Designing a minibinder against a bacterial HicB-like antitoxin

The chemical problem at this site is to cover an uneven, largely nonpolar surface while satisfying the polar groups around it. A target helix displays leucine and valine among amides and acids, and beside it lie a strand and a proline-containing loop with exposed backbone. The target is the HicB-like antitoxin domain-containing protein of a bacterial toxin-antitoxin system, and the binder is a helical minibinder of 94 residues. All structures and changes in binding described here are computed, and none has been checked by measurement.

Target sequence: MNYLVIIEKVGKDYSAYLPDVPGCLAKGRTKEETLKNIKLSFNVHVQVLEEDGIQLPKPKTEAKYISV

Starting binder: MASSSEAAQRRRYREMALRVYKKLARRLQRILEEDDDDDDDGGGLSPETKEKAREFVKAFENVDTPEEIEEVMDKFGPKMIPAIYEYLFEKLRQ

In silico complex, binder last:
Amino acid sequence: MNYLVIIEKVGKDYSAYLPDVPGCLAKGRTKEETLKNIKLSFNVHVQVLEEDGIQLPKPKTEAKYISV
Amino acid sequence: MASSSEAAQRRRYREMALRVYKKLARRLQRILEEDDDDDDDGGGLSPETKEKAREFVKAFENVDTPEEIEEVMDKFGPKMIPAIYEYLFEKLRQ
């Protein structure tokens, strides 16, 4: 199962989130660290949702680039 | 209308995000209380990380909107959030 990650450079740092997993955010000093941190955030998020009996949303968001 | 469907999706995203962070803070609070009470420090969490984890809990107690979530996350920055999450992840696996 693959979730889309949106990564944004914010100053010297990076911020990331999963559009299909609300509240799943991470920050990092590099893209690689940020991706590692978003996976950690996802695991914590899943455990919290499972405690409440909330089903994890299925991945459905896609990203595309267009030429302009 | 299609607008109401998109608005419902964005509202659901925001509501779930807020709910998750409040639960995360509540779980972290319980872990910190047990860690302080037991004097059994099997996890080895540094005092600095524990203090920042307490700040994390406090910051989310009064959050009422999704915009406030981002403000809190920005306040804590890229170093502290991963440290808190590693602590949570390790404790939750036990």
């Amino acid at each position: 199962m693959n979730y889309l990650v949106i990564i944004e450079k914010v100053g010297k740092d990076y911020s990331a989130y999963l559009p299909d997993v609300p509240g799943c955010l991470a920050k990092g000093r590099t893209k690689e660290e940020t991706l590692k941190n978003i996976k950690l955030s996802f695991n914590v998020h899943v455990q919290v949702l499972e405690e409440d009996g909330i089903q994890l949303p299925k991945p459905k968001t896609e990203a595309k680039y267009i030429s302009v | 209308m299609a607008s109401s469907s998109e608005a419902a999706q964005r509202r659901r995203y925001r509501e779930m995000a807020l709910r998750v962070y409040k639960k995360l803070a509540r779980r972290l609070q319980r872990i910190l209380e047990e860690d302080d009470d037991d004097d059994d420090d099997g996890g080895g969490l540094s005092p600095e990380t524990k203090e920042k984890a307490r700040e994390f809990v406090k910051a989310f107690e009064n959050v009422d909107t999704p915009e406030e979530i981002e403000e809190v996350m920005d306040k804590f920055g890229p170093k502290m959030i991963p440290a808190i999450y590693e602590y949570l992840f390790e404790k939750l696996r036990q």

At the start, the binder's first helix runs from the target loop around Pro22 to the acidic pair Glu51 and Asp52. Its third helix forms a salt bridge with target Lys27, and its fourth follows the target helix from Asn37 to Gln47. Each mutant is made from the running best and compared with it, beginning with the starting design.

The edit Tyr85Met, in the binder's fourth helix, leaves predicted affinity about the same. The tyrosine rests against target Leu40 and Ser41, whereas methionine keeps Leu40 and exchanges Ser41 for Val44. A flexible nonpolar chain can apparently stand in for the phenol ring without improving on it, and the starting design remains the running best.

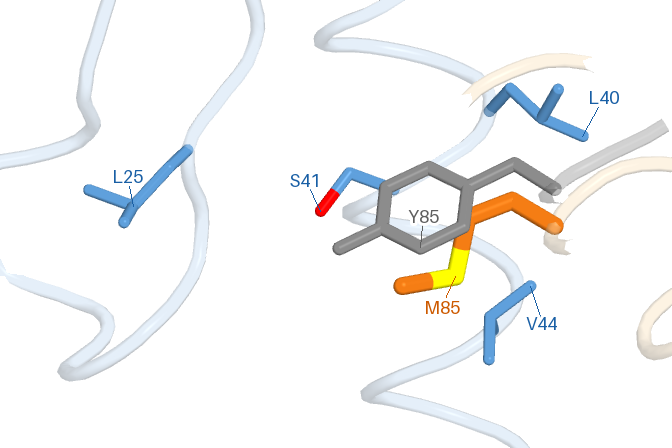
Tyr85Met with target Leu25, Leu40, Ser41 and Val44, showing the old side chain in gray, the new one in orange and target residues in blue. The close-ups each come from a single predicted structure, whose polar contacts are dashed; the text counts only contacts that most of the models share.

Met73Ala, in the third helix, makes no real difference to predicted affinity. The methionine only grazes target Leu25 and Lys27 on the strand, and alanine has no persistent contact at all. So light a touch seems to contribute little, and the edit is not kept.

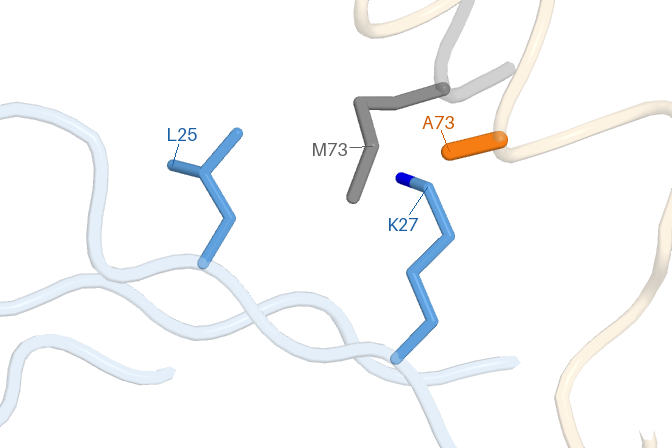
Met73Ala beside target Leu25 and Lys27.

With Pro82Trp, in the fourth helix, predicted affinity is essentially unchanged. Both residues lie against target Asn37, and the tryptophan adds a hydrogen bond to the backbone of target Lys27. That bond may only repay the cost of fitting a large ring and stripping water from the backbone. Proline stays for now.

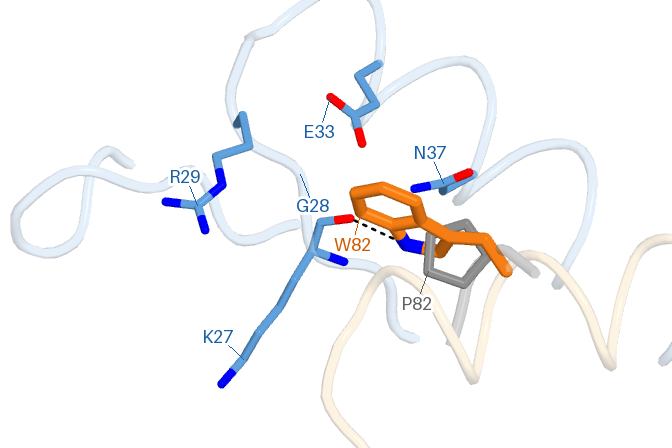
Pro82Trp with target Lys27, Gly28, Arg29, Glu33 and Asn37.

The Tyr85Phe mutant has higher predicted affinity. Phenylalanine retains the tyrosine's contacts with target Leu40 and Ser41 and also reaches Val44. The tyrosine hydroxyl makes no hydrogen bond to the target, so removing it plausibly spares the cost of burying a polar group. Methionine also reaches Val44 without a gain, which suggests that the ring's shape matters too. This mutant becomes the running best.

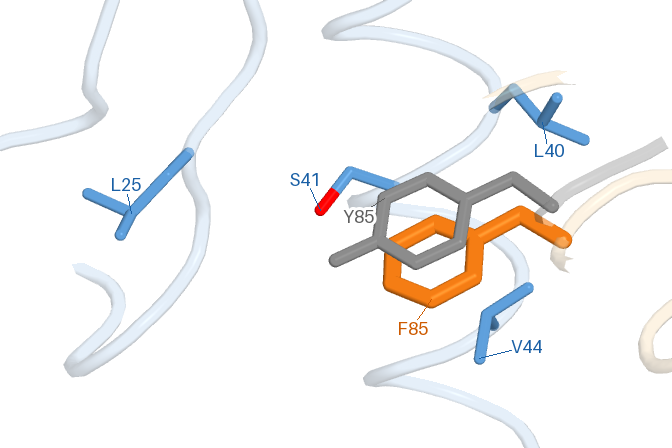
Tyr85Phe with target Leu25, Leu40, Ser41 and Val44.

Leu92Asn, near the end of the fourth helix, lowers predicted affinity. Leucine leans on target Gln47, while asparagine finds no lasting partner, and the contact between binder Ala17 and target Pro22 also disappears. Glutamine has a nonpolar stem beneath its amide, which leucine probably covers better than a small polar residue can. The edit is dropped.

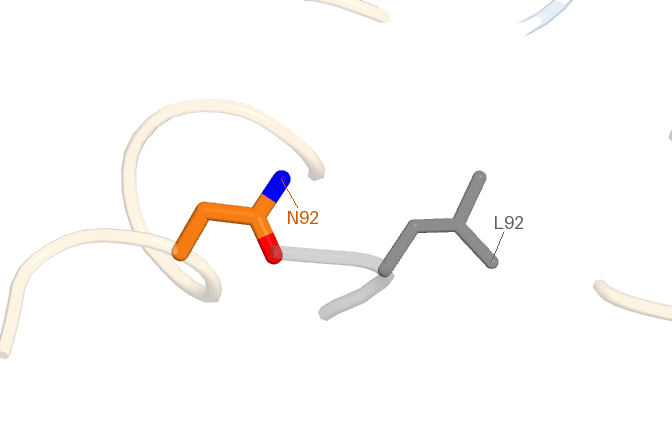
Leu92Asn, with the old binder laid onto the new pose and no target residue close enough to be drawn.

Predicted affinity is also lower with Leu92Ser. Serine does engage target Gln47, replacing the leucine's packing with a hydrogen bond. Such a bond likely competes with water and is a poor exchange for nonpolar contact, so Leu92 is retained.

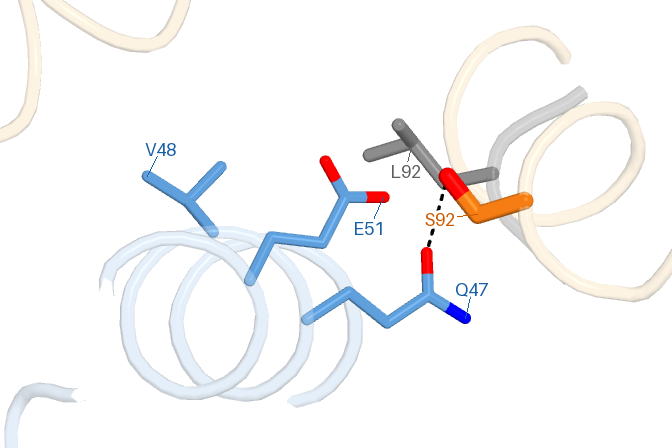
Leu92Ser near target Gln47, Val48 and Glu51.

Glu86Val, also in the fourth helix, gives lower predicted affinity. The glutamate lies against target Leu40, which valine scarcely reaches. A charged residue can offer useful packing through its methylene groups, and the more hydrophobic valine appears too short to replace it. Valine's branching also suits a helix less well. The running best keeps its glutamate.

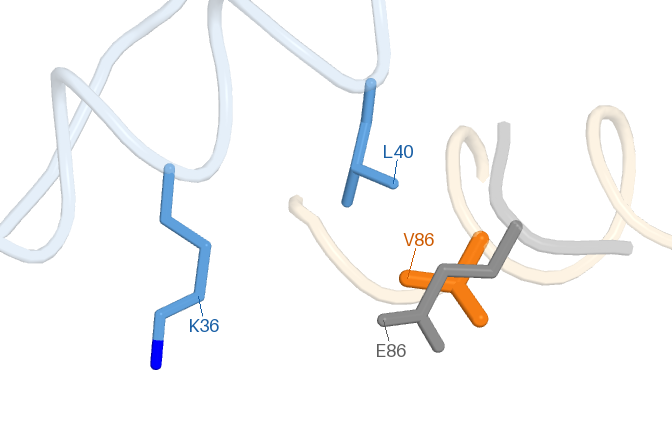
Glu86Val with target Lys36 and Leu40.

Pro66Tyr, in the third helix, raises predicted affinity. Proline makes no sustained contact with the target, but tyrosine extends to Leu25 on the target strand. Covering this leucine with an aromatic ring is a reasonable source of the gain, although removing a proline may also alter the binder's helix. The edit joins Phe85 in the running best.

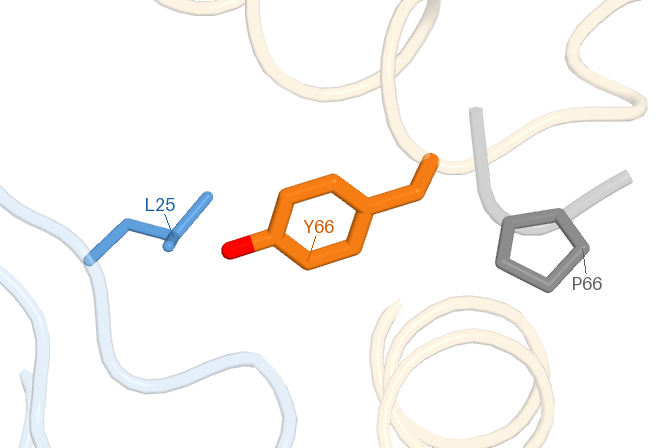
Pro66Tyr and target Leu25.

For Ala17Leu, in the first helix, predicted affinity is far lower. The alanine sits directly against target Pro22, and with leucine the binder no longer has a reliably modelled position on the target. There are thus no trustworthy new contacts to examine. The likely cause is that the helix approaches the loop too closely to admit a leucine, and the mutant is discarded.

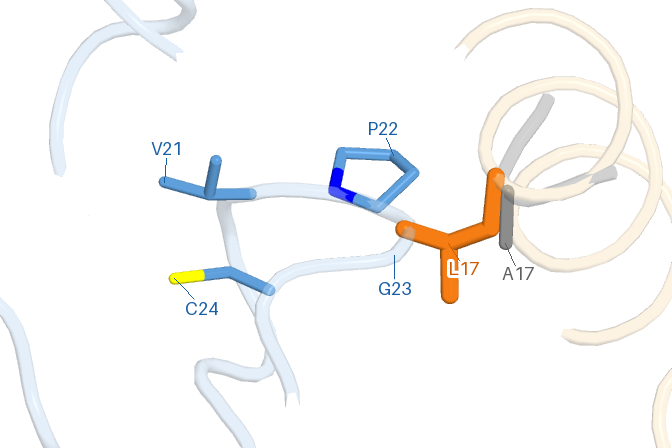
Ala17Leu laid onto the earlier design's pose, with target Val21, Pro22, Gly23 and Cys24.

Ala17Val yields lower predicted affinity as well. Valine keeps the alanine's contact with target Pro22 and adds Gly23, but binder Tyr13 loses both its hydrogen bond to the backbone of target Leu18 and its contact with target Pro19. Extra bulk seems to push the neighbouring turn of helix off the loop, consistent with the larger loss for leucine. Ala17 stays.

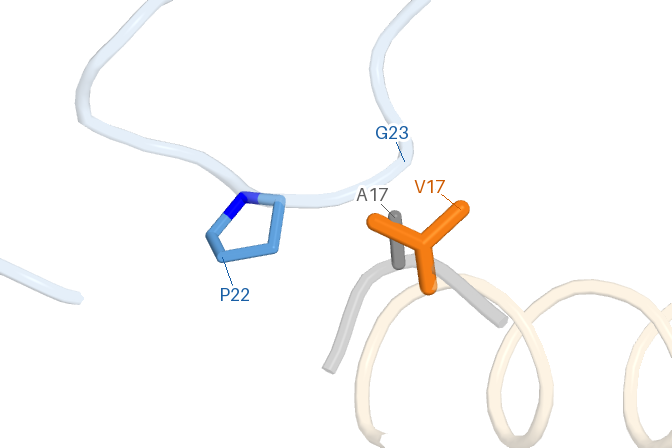
Ala17Val against target Pro22 and Gly23.

The edit Pro82Ala brings higher predicted affinity. Proline rests on target Asn37, while alanine only brushes Asn37 and Leu40, so the contacts do not explain the gain. Alanine favors helices and restores a backbone NH, which may help the fourth helix seat itself. Tryptophan also restores that NH, but its bulk could offset the benefit. Ala82 is carried forward with Tyr66 and Phe85.

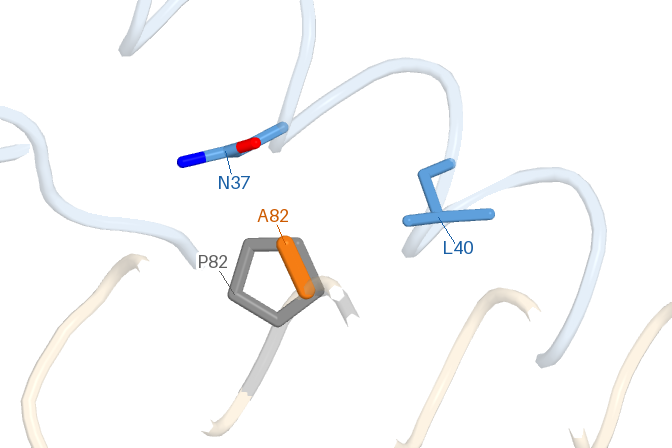
Pro82Ala with target Asn37 and Leu40.

Met73His leaves predicted affinity about level. In the running best, the methionine now lies against target Leu25. Histidine touches both Leu25 and Lys27, and binder Tyr66 settles more firmly on Leu25. As with the earlier alanine, position 73 looks tolerant, and the methionine is left in place.

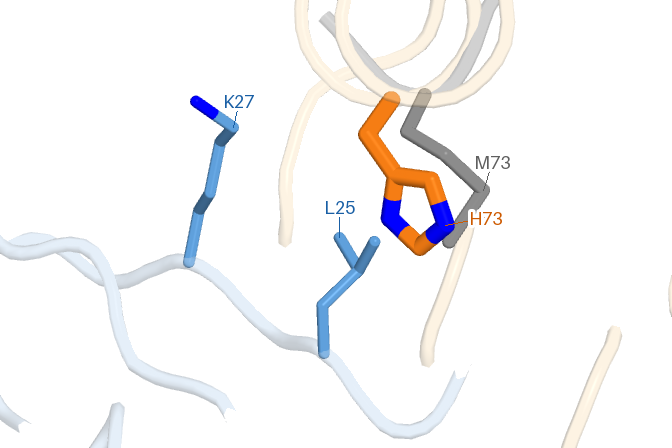
Met73His beside target Leu25 and Lys27.

With Arg27Ser, in the binder's first helix, predicted affinity hardly moves. The arginine lies along target Glu51 and forms a salt bridge with it. Serine hydrogen-bonds to that glutamate instead, and binder Arg30 takes over the salt bridge, while binder Asp74 loses its packing against target Lys27. Compensation by the neighbouring arginine may hide the value of a positive charge here. The edit is not adopted.

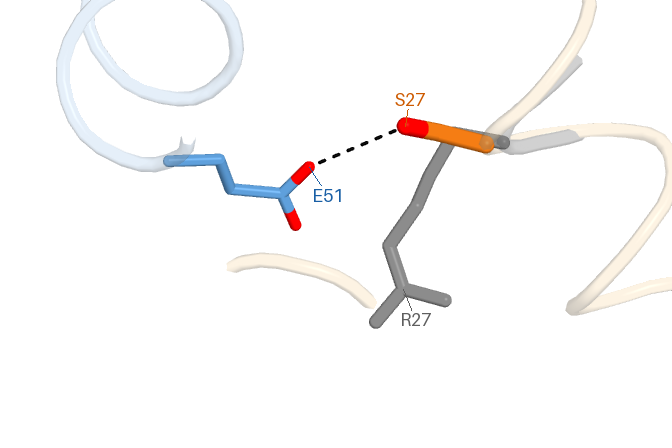
Binder Arg27Ser and target Glu51.

Leu88Trp, in the fourth helix, makes predicted affinity much lower. Leucine and tryptophan both contact target Val44, so the contacts alone do not account for the drop. The indole is far larger and more rigid, and it may crowd the space between binder and target while finding no additional partner. Leu88 is kept.

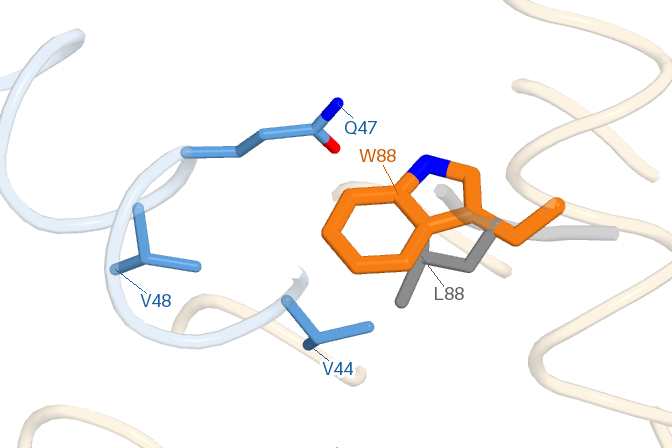
Leu88Trp with target Val44, Gln47 and Val48.

The Leu92His mutant shows lower predicted affinity. Histidine touches target Gln47 as leucine does. Binder Arg27 and the backbone of binder Phe89 gain hydrogen bonds to Gln47, and binder Arg30 gains a salt bridge to target Glu51, while binder Met73 leaves target Leu25. The new polar bonds evidently do not compensate. Alongside asparagine and serine, this points to a preference for a nonpolar residue, and leucine remains.

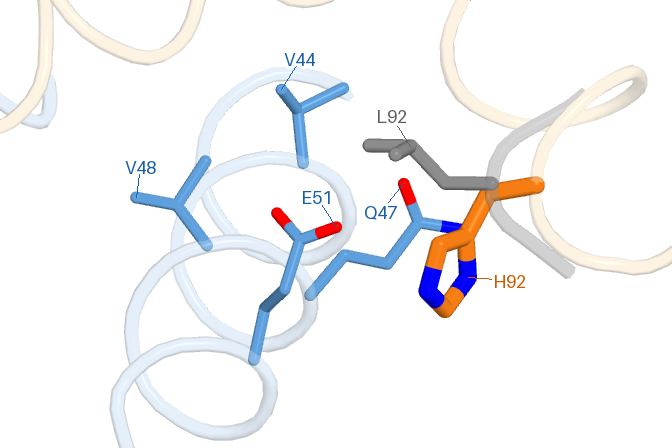
Leu92His near target Val44, Gln47, Val48 and Glu51.

Lys23Arg, in the first helix, has little effect on predicted affinity. Both side chains lie against target Val48 and Asp52 and form a salt bridge with Asp52, and arginine additionally touches target Ile54. Either seems to supply a suitable nonpolar stem with a positive tip. The running best is unchanged.

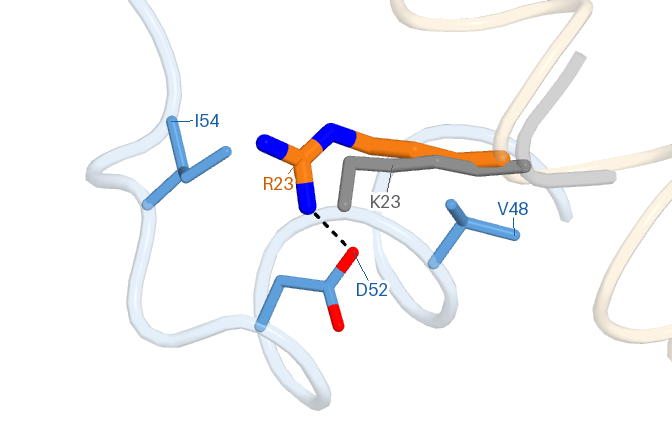
Lys23Arg with target Val48, Asp52 and Ile54.

Predicted affinity holds roughly steady with Val20Ala, one turn earlier in that helix. Valine contacts target His45, whereas alanine only skims His45 and Pro22. Meanwhile, binder Tyr21 and Tyr66 gain contact with target Leu25, which may make up for the lost packing. With no net benefit, the valine stays.

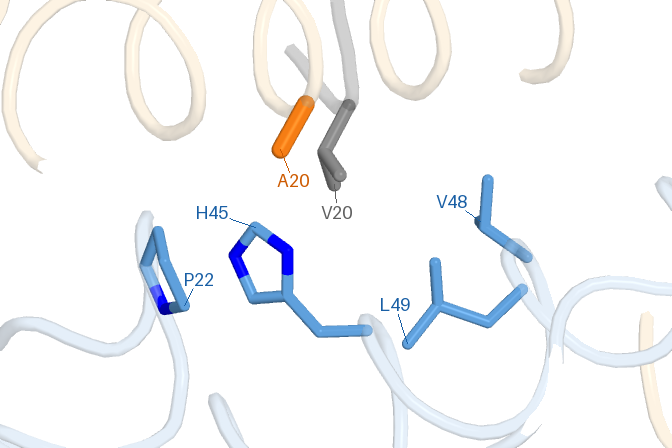
Val20Ala with target Pro22, His45, Val48 and Leu49.

Leu24Glu, in the first helix, results in lower predicted affinity. Leucine covers target Val44 and Val48, and glutamate keeps both contacts while adding a hydrogen bond to target His45. Placing a carboxylate against these valines probably costs more in lost hydration than the bond returns. The edit is set aside.

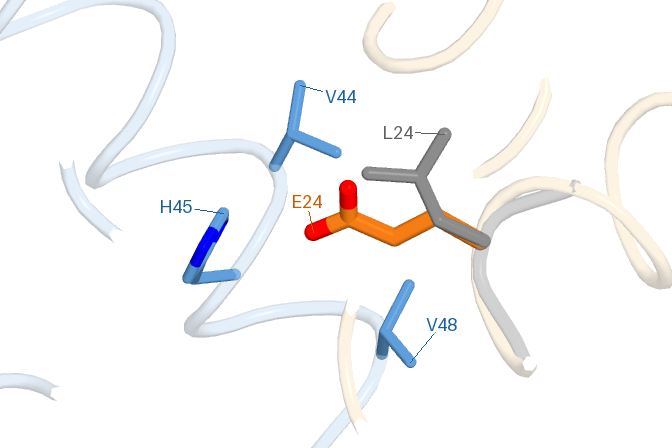
Leu24Glu with target Val44, His45 and Val48.

Tyr66Lys lowers predicted affinity sharply. In the running best the tyrosine only lightly touches target Leu25, and lysine has no stable target contact. The first helix also changes its contacts: binder Tyr13 loses its backbone hydrogen bond to target Leu18 and its contact with Pro19, while binder Met16 and Val20 reach target Pro57 and Leu49, respectively. The loss seems too large for so light a contact, so Tyr66 may also help hold the binder in register. It is retained.

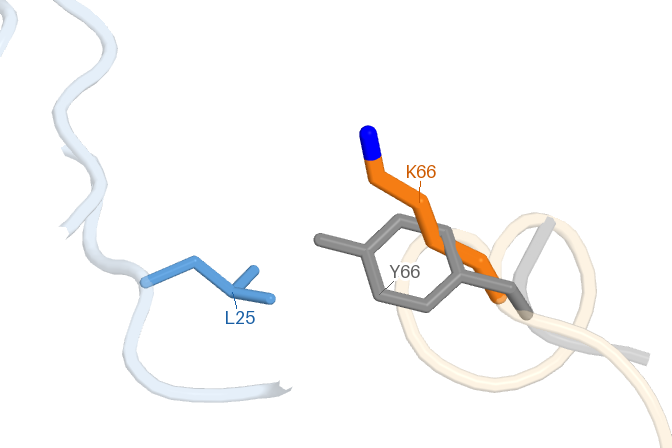
Tyr66Lys and target Leu25.

The best design overall carries Tyr85Phe, Pro66Tyr and Pro82Ala. Its predicted affinity is far higher than that of the starting design, and its interface is modelled with confidence.

Final binder: MASSSEAAQRRRYREMALRVYKKLARRLQRILEEDDDDDDDGGGLSPETKEKAREFVKAFENVDTYEEIEEVMDKFGPKMIAAIFEYLFEKLRQ

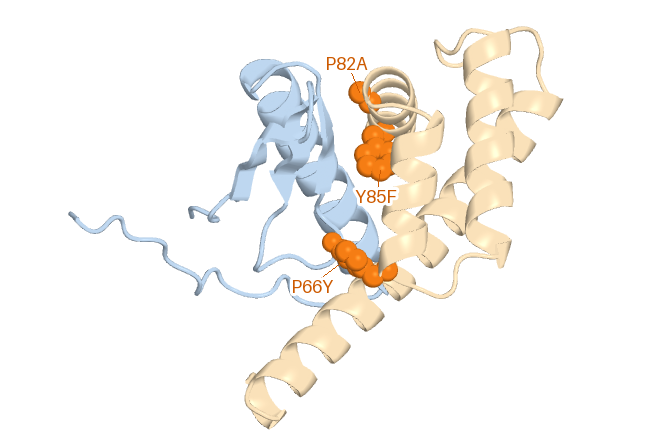
The final complex, with the target in pale blue, the binder in pale orange and the side chains that differ from the start as orange spheres.

Against this target, the predictions favor close-fitting nonpolar side chains over the helix that bears Leu40, Val44 and Val48. On the binder, that means phenylalanine at 85, leucine at 24, 88 and 92, and a side chain at 86 long enough to reach target Leu40, as glutamate is. Binder Phe89 also covers target Asn43 and Gln47, though no mutant tests it. Alanine is preferred at binder position 82, perhaps for its effect on the backbone.

At the target loop, the models favor alanine at binder position 17, leaving binder Tyr13 able to bond to the backbone of target Leu18. Binder Tyr21 makes a similar bond to target Gly23. Near target Leu25, tyrosine is the best residue tried at binder position 66, although its direct contact is light in the final model. Around the rim, binder Lys23, Arg27 and Asp74 pair with target Asp52, Glu51 and Lys27, respectively. Binder positions 20, 23, 27 and 73 tolerate the substitutions tried.

The predictions argue against added bulk at binder position 17, tryptophan at 88, valine at 86, lysine at 66, and polar replacements for the leucines at 24 and 92. They favor preserving a snug nonpolar fit, even where a substitution offers an extra hydrogen bond.